# Nanobody substitutions against SH3 domain-binding glutamic acid-rich-like protein 2

The target is SH3 domain-binding glutamic acid-rich-like protein 2 from Bos taurus.

Target sequence: MVIRVFLASSSGFVAIKKKQQDVVRFLEANKIEFEEVDITMSEEQRQWMYKNIPPEKKPAQGNPLPPQIFNDDQYCGDYDSFFESKESNTVFSFLGLKSQLASKAES

Starting nanobody, numbered sequentially along the chain: EVQLVESGGGLVQPGGSLTLSCAASGFTFSDARFAWYRQAPGKKRELVAGITSIGIPYYMDSVKGRFTISRDNAKNSVYLQMNSLRAEDTAVYYCAAVIREGGRSRRYWGQGTLVTVSS

This is the structural model for those sequences.
């Protein structure tokens, strides 16, 4: 079970670059294991990402934008959902990792 | 054998610049992500900056705008350009690599290189 972060290594939009940086910085600072999936370099991975975001979570217009976060094949959410989970102290649940109560007991 | 060797540390005046280098061997460099950490005397080692396996750099707020991390896959090296140095940047700087081994991630550390910013 591994967190997968779908990223664009080449983006002309500053907002996308900052969001991607915020996600990976958080994961590294908390030493959470993750893989990067570069959708700029792989059309196959980009199409996989589009297909595996639940339809109700896709934007009403346009394509889903990076970063997009998965736990293996299970969709976790986009940047806004990630940010909200940090603000509400539920980020481990958002990532599909052990709850903070369970992880505290296991430590 | 994984090895990370930092270099480029030294004594510099406030406002000065240094470039740190981290030479890596013993693993597939392009598959790894890297970070620089620093540790001042009596303090915990803290993240400074990192760069993903696909080249996305990120910075902690204390160094953003002053430090630049980069990687050169051809030279198996990671760099930290440090500009506008301040006394509080004085620390031993460590290169770290995160490598997938047998389906798990392992973090490896270099020996460190000392940076002293003296007013």
């Amino acid at each position: 079970m591994v967190i997968r972060v779908f990223l664009a290594s080449s983006s002309g939009f500053v907002a996308i670059k900052k969001k991607q940086q915020d996600v990976v910085r958080f994961l590294e600072a908390n030493k959470i294991e993750f893989e990067e999936v570069d959708i700029t370099m792989s059309e196959e991975q980009r199409q996989w990402m589009y297909k595996n975001i639940p339809p109700e979570k896709k934007p009403a217009q346009g394509n889903p934008l990076p970063p997009q976060i998965f736990n293996d094949d299970q969709y976790c959410g986009d940047y806004d959902s990630f940010f909200e989970s940090k603000e509400s102290n539920t980020v481990f649940s958002f990532l599909g990792l052990k709850s903070q109560l369970a992880s505290k007991a296991e430590s | 054998e994984v090895q990370l060797v930092e270099s480029g540390g030294g004594l510099v005046q406030p406002g000065g610049s240094l470039t740190l280098s981290c030479a890596a061997s013993g693993f597939t460099f392009s598959d790894a992500r890297f970070a620089w950490y620093r540790q001042a005397p009596g303090k915990k080692r803290e993240l400074v900056a990192g760069i993903t396996s696909i080249g996305i750099p990120y910075y902690m707020d204390s160094v953003k705008g002053r430090f630049t991390i980069s990687r050169d896959n051809a030279k198996n090296s990671v760099y930290l350009q440090m500009n506008s140095l301040r006394a509080e940047d004085t620390a031993v700087y460590y290169c770290a690599a995160v490598i997938r081994e047998g389906g798990r991630s392992r973090r490896y550390w270099g020996q460190g290189t000392l940076v002293t910013v003296s007013s």

Every structure and outcome here reflects a computed view of the interface, not a laboratory measurement.

## I to P at position 99, S to Y at position 105

Problem: In the binder's CDR3, I99 has no steady target contact, while S105 rests against target E33. Is predicted binding gained or reduced with P99 and Y105?

Solution: Gained, and both substitutions carry forward. P99 also lacks a steady contact, but Y105 reaches target V2, E33 and E35. The broad ring plausibly covers more surface, though this variant cannot separate the two changes.

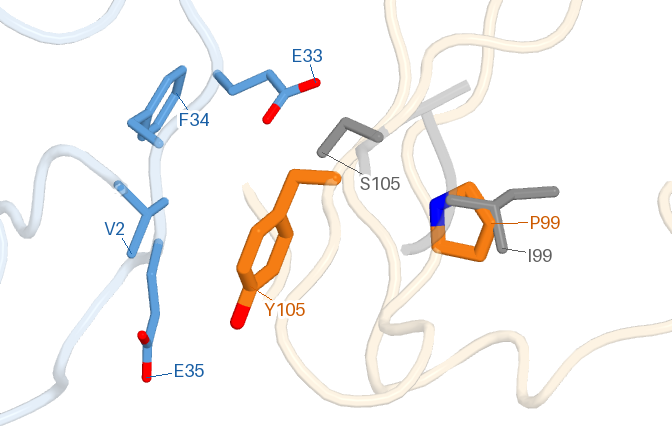
S to Y at position 105 and I to P at position 99, with old side chains gray, new ones orange, and target V2, E33, F34 and E35 blue. In every panel, a dashed line is a polar contact in that particular model; the text counts only contacts that most of the models share.

## Y to L at position 105

Problem: Binder Y105 lies against target V2, E33 and E35. Is L predicted to make a better, worse or equivalent binder?

Solution: Worse. L105 touches target E33, F34 and E35 but misses V2. New salt bridges from binder R33 and R107 to target E33 apparently cannot make up for the ring.

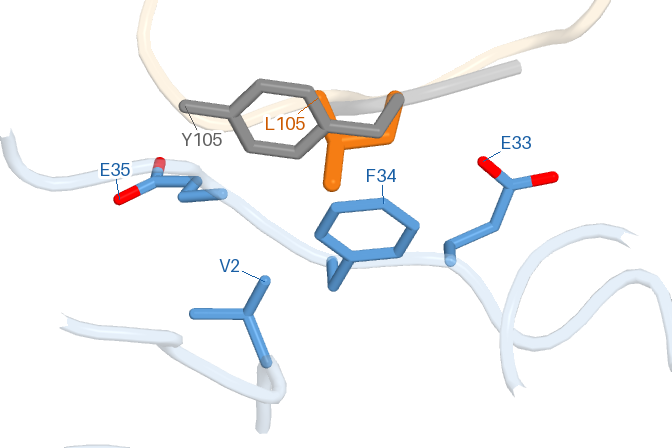
Y to L at position 105, with target V2, E33, F34 and E35.

## T to N at position 52, Y to K at position 105

Problem: T52 in CDR2 touches target V24 and E36, and binder Y105 covers target V2, E33 and E35. Which way does predicted affinity move with N52 and K105?

Solution: Sharply downward. No reliable binding arrangement emerges, although K might seem to suit the nearby glutamates. Either substitution could be responsible.

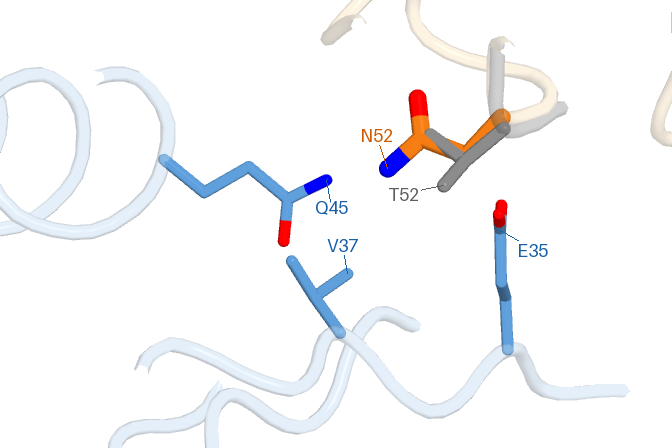
T to N at position 52, with the old binder overlaid on the new pose and target E35, V37 and Q45.

## T to N at position 52

Problem: Is predicted binding gained or reduced when only binder T52, beside target V24 and E36, becomes N?

Solution: Greatly reduced. This substitution alone leaves the binder's placement uncertain. N is more polar and lacks the methyl group of T, so it probably suits target V24 poorly.

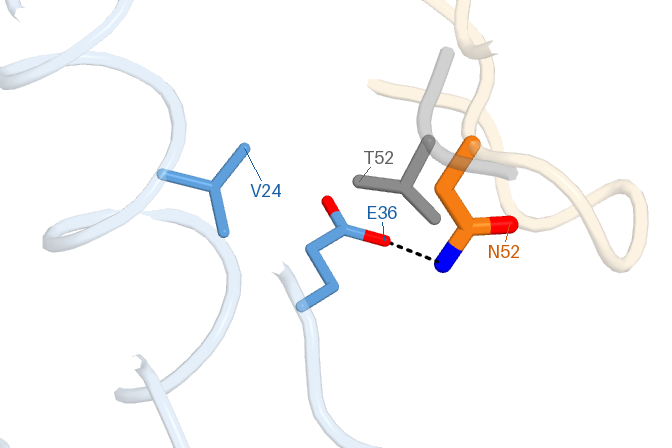
T to N at position 52, with target V24 and E36.

## Y to S at position 105

Problem: Binder Y105, which contacts target V2, E33 and E35, returns to S while P99 stays. Is the modelled binder better, worse or equivalent?

Solution: Far worse, with no dependable pose. P99 cannot sustain the earlier gain alone, which points to the ring as the important addition.

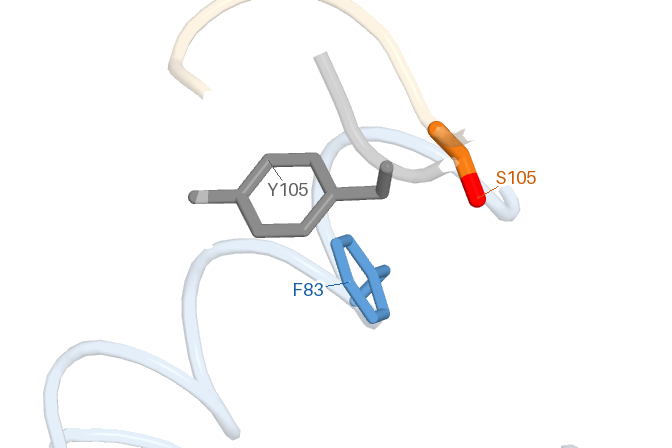
Y to S at position 105, with the old binder overlaid on the new pose and target F83.

## D to N at position 31, T to L at position 52

Problem: D31 in CDR1 has no steady partner, and binder T52 meets target V24 and E36. Where does computed affinity go with N31 and L52?

Solution: Upward, making this the best design so far. N31 has no steady contact either, while L52 keeps target V24 and E36 and adds F34. A longer nonpolar side chain likely fills this hydrophobic patch better, though the pair leaves the credit unsettled.

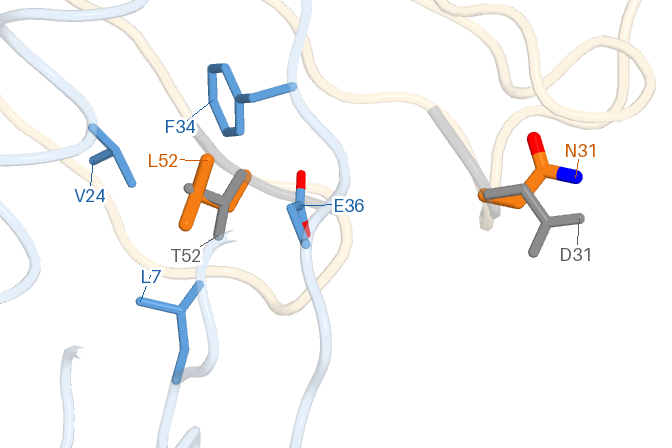
T to L at position 52 and D to N at position 31, with target L7, V24, F34 and E36.

## P to L at position 57, R to E at position 107

Problem: P57 in CDR2 makes a backbone hydrogen bond to target Q21. R107 in CDR3 forms a salt bridge with target E28 and touches K31. Is predicted binding gained or reduced with L57 and E107?

Solution: Reduced. L57 keeps the backbone bond. E107 pairs with target K31 but puts negative charge beside E28, and binder D61 loses its salt bridge to target R25. Repulsion is a plausible cause, though L57 may contribute.

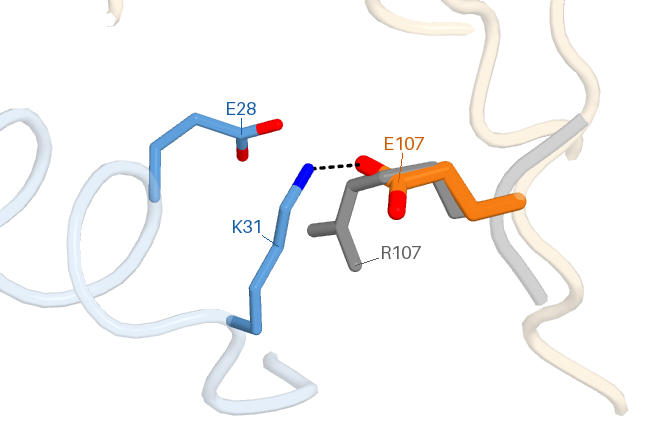
R to E at position 107, with target E28 and K31.

## Y to A at position 105

Problem: Binder Y105 now contacts target V2, E33, F34 and E35, with a backbone hydrogen bond to E33. Should A give a better, worse or equivalent predicted binder?

Solution: Worse. A105 only grazes target E33 and F34, and binder D61 again loses its bridge. A methyl group seems too small here, despite new contacts elsewhere.

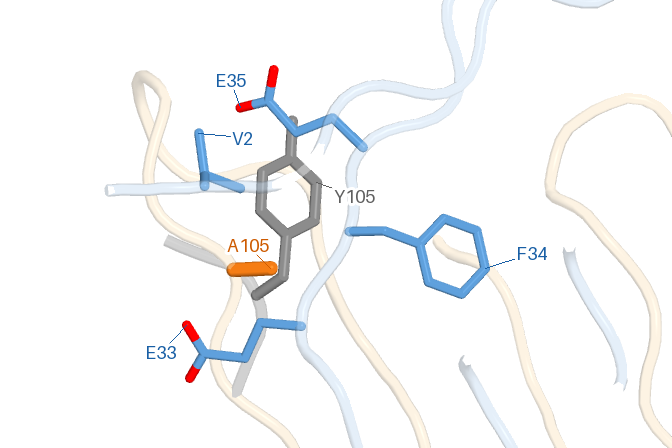
Y to A at position 105, with target V2, E33, F34 and E35.

## L to T at position 52

Problem: Binder L52 sits against target V24, F34 and E36. Which way does expected affinity move when T returns and N31 stays?

Solution: Downward. T52 retains target V24 and E36 but loses F34. This reversal isolates the benefit of L52, probably its longer hydrophobic reach.

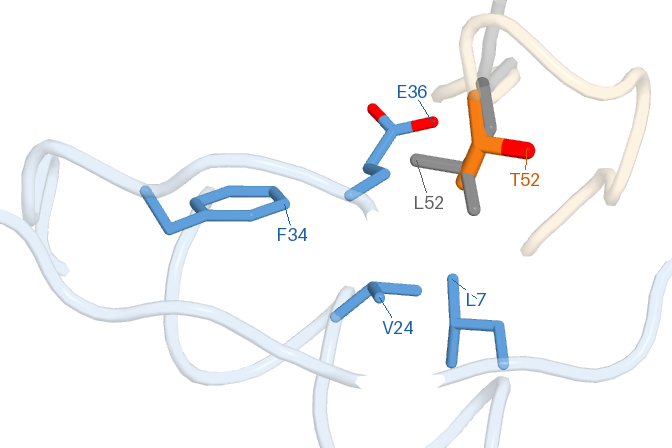
L to T at position 52, with target L7, V24, F34 and E36.

## G to M at position 103, R to Y at position 107

Problem: In CDR3, G103 brushes target E33, while binder R107 pairs with target E28 and leans on K31. Is modelled binding gained or reduced with M103 and Y107?

Solution: Reduced. M103 still only brushes target E33. Y107 touches target E28 and K31, but a hydrogen bond to E28 replaces the salt bridge. The lost charge may matter, as may the lost flexibility of glycine.

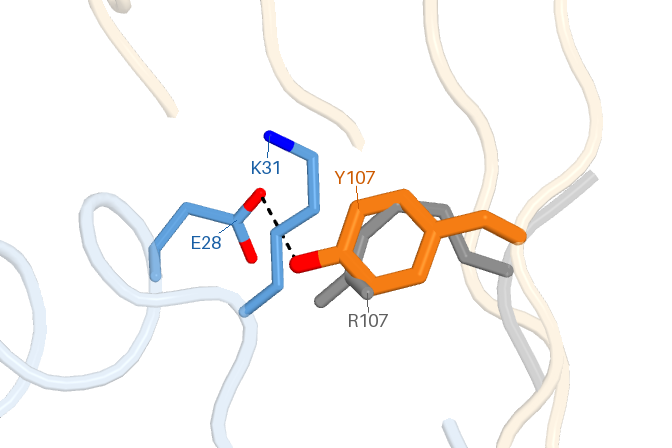
R to Y at position 107, with target E28 and K31.

## L to F at position 52, R to K at position 100

Problem: Binder L52 contacts target V24, F34 and E36, while R100 in CDR3 skims target E35. Evaluate F52 with K100: is the predicted binder better, worse or equivalent?

Solution: Far worse. F52 keeps target V24 and E36 but trades F34 for L7, and K100 has no steady contact. The bulky ring may fit poorly, although neither substitution is tested alone.

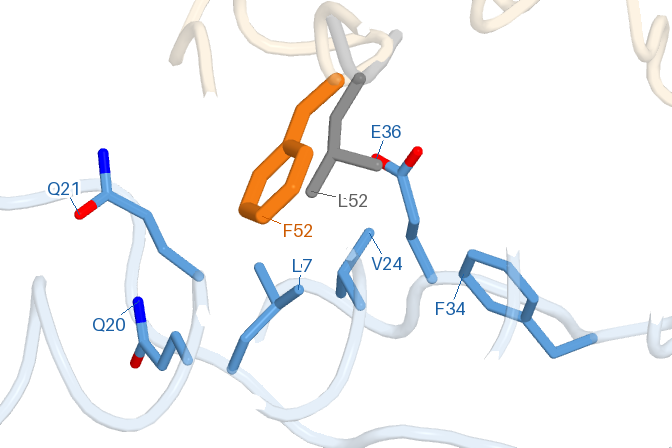
L to F at position 52, with target L7, Q20, Q21, V24, F34 and E36.

## S to A at position 53

Problem: S53 in CDR2 hydrogen-bonds to target E36 through both backbone and side chain. Which direction does predicted affinity take with A?

Solution: Slightly upward, and A53 joins the best design so far. The backbone bond survives, so the hydroxyl appears dispensable. Binder I56 picks up target S9 and binder Y37 loses target K31, but the contacts do not clearly explain the gain.

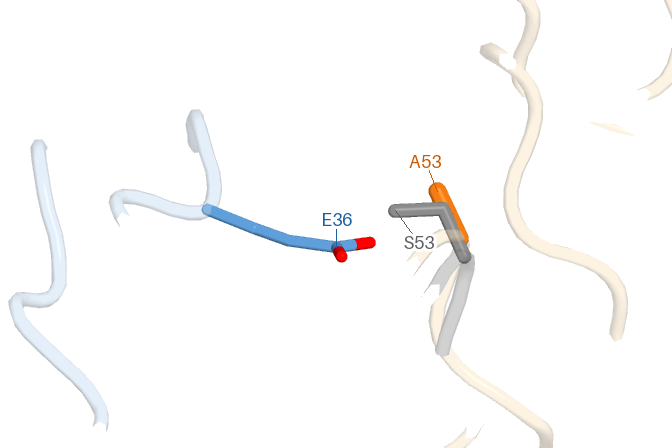
S to A at position 53, with target E36.

## Y to D at position 58, R to D at position 107

Problem: Y58 in CDR2 lies along the target's helical Q21, V24, R25 and E28. Binder R107 engages target E28 and K31. Is predicted binding gained or reduced with D at both positions?

Solution: Greatly reduced, and the binder cannot be placed with confidence. Two short acidic side chains probably sacrifice packing and repel target E28, though their separate effects are unknown.

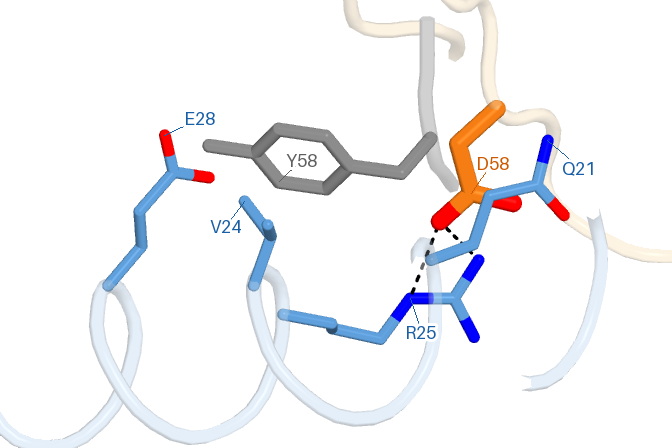
Y to D at position 58, with target Q21, V24, R25 and E28.

## R to K at position 33, I to K at position 54

Problem: R33 in CDR1 bridges to target E28, touches F34 and hydrogen-bonds to its backbone. I54 in CDR2 contacts target L7, S9 and D38, with a backbone bond to E36. Does K at both positions give a better, worse or equivalent modelled binder?

Solution: Far worse, without a trustworthy pose. K33 keeps the charge but lacks arginine's branched bonding group, and K54 would bring charge near hydrophobic target L7. Either could explain the loss.

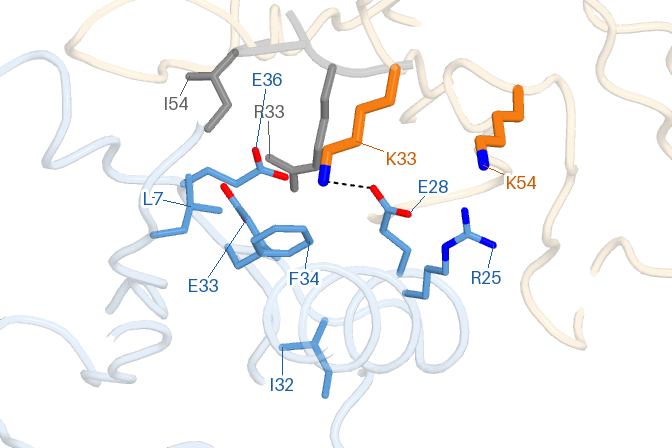
R to K at position 33 and I to K at position 54, with target residues including L7, E28, F34 and E36.

## I to V at position 56

Problem: I56 in CDR2 touches target S9. Where does computed affinity move with the smaller V?

Solution: Downward. V56 meets target Q21 instead. Binder L52 loses target F34, and binder I54 loses target L7 and its backbone bond to E36. Removing one carbon seems to shift the loop, outweighing contacts gained elsewhere.

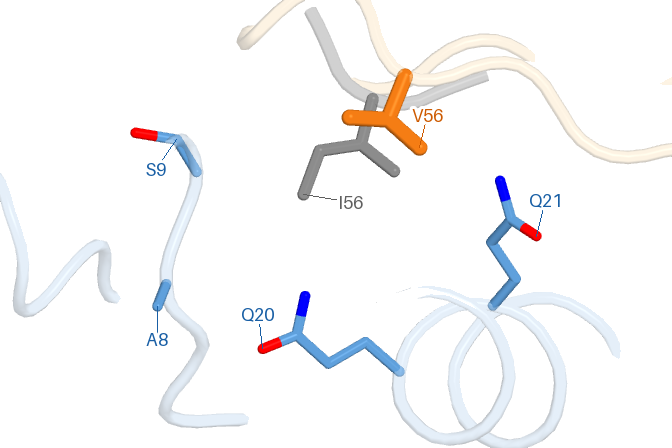
I to V at position 56, with target A8, S9, Q20 and Q21.

## I to L at position 54, Y to R at position 58

Problem: Binder I54 meets target L7, S9, E36 and D38, while binder Y58 spans target Q21, V24, R25 and E28. Is expected binding gained or reduced with L54 and R58?

Solution: Greatly reduced, with no convincing bound arrangement. R58 removes the ring and may repel target R25, but the altered branching of L54 could also be responsible.

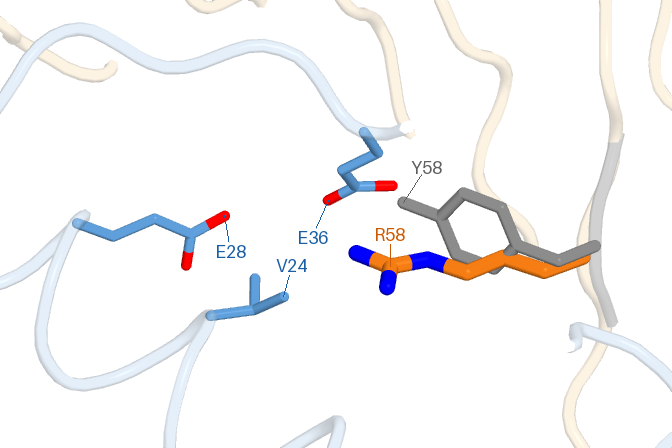
Y to R at position 58, with the old binder overlaid on the new pose and target V24, E28 and E36.

## What this target wants from a binder

The best design overall carries N31, L52, A53, P99 and Y105. It is predicted to bind far better than the starting nanobody, with a confidently modelled interface.

Final sequence: EVQLVESGGGLVQPGGSLTLSCAASGFTFSNARFAWYRQAPGKKRELVAGILAIGIPYYMDSVKGRFTISRDNAKNSVYLQMNSLRAEDTAVYYCAAVPREGGRYRRYWGQGTLVTVSS

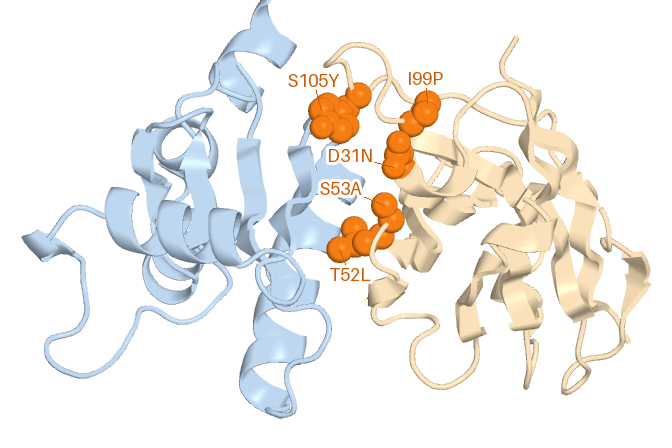
The final complex, with the target pale blue, the binder pale orange and side chains that differ from the start as orange spheres.

The predictions most clearly favor a medium-sized nonpolar L at binder position 52, against target V24 and F34, and an aromatic Y at binder position 105, across target V2, E33 and E35. They also prefer I over V at position 56 and, slightly, A over S at position 53, where a backbone bond to target E36 seems sufficient. Binder N31 and P99 have no demonstrated benefit of their own.

Around target E28, the modelled interface uses salt bridges from binder R33 and R107 and hydrogen bonds from framework Y37. Binder Y58 covers the helix, and binder I54 reaches target L7. The predictions favor keeping both arginines, the aromatic Y58 and the nonpolar I54, although that evidence comes only from paired substitutions.

They disfavor polar side chains at position 52, smaller nonaromatic ones at 105 and, less certainly, a bulky ring at 52 or acidic groups near target E28. Adding positive charge at the expense of packing shows no predicted benefit, even on this glutamate-rich surface.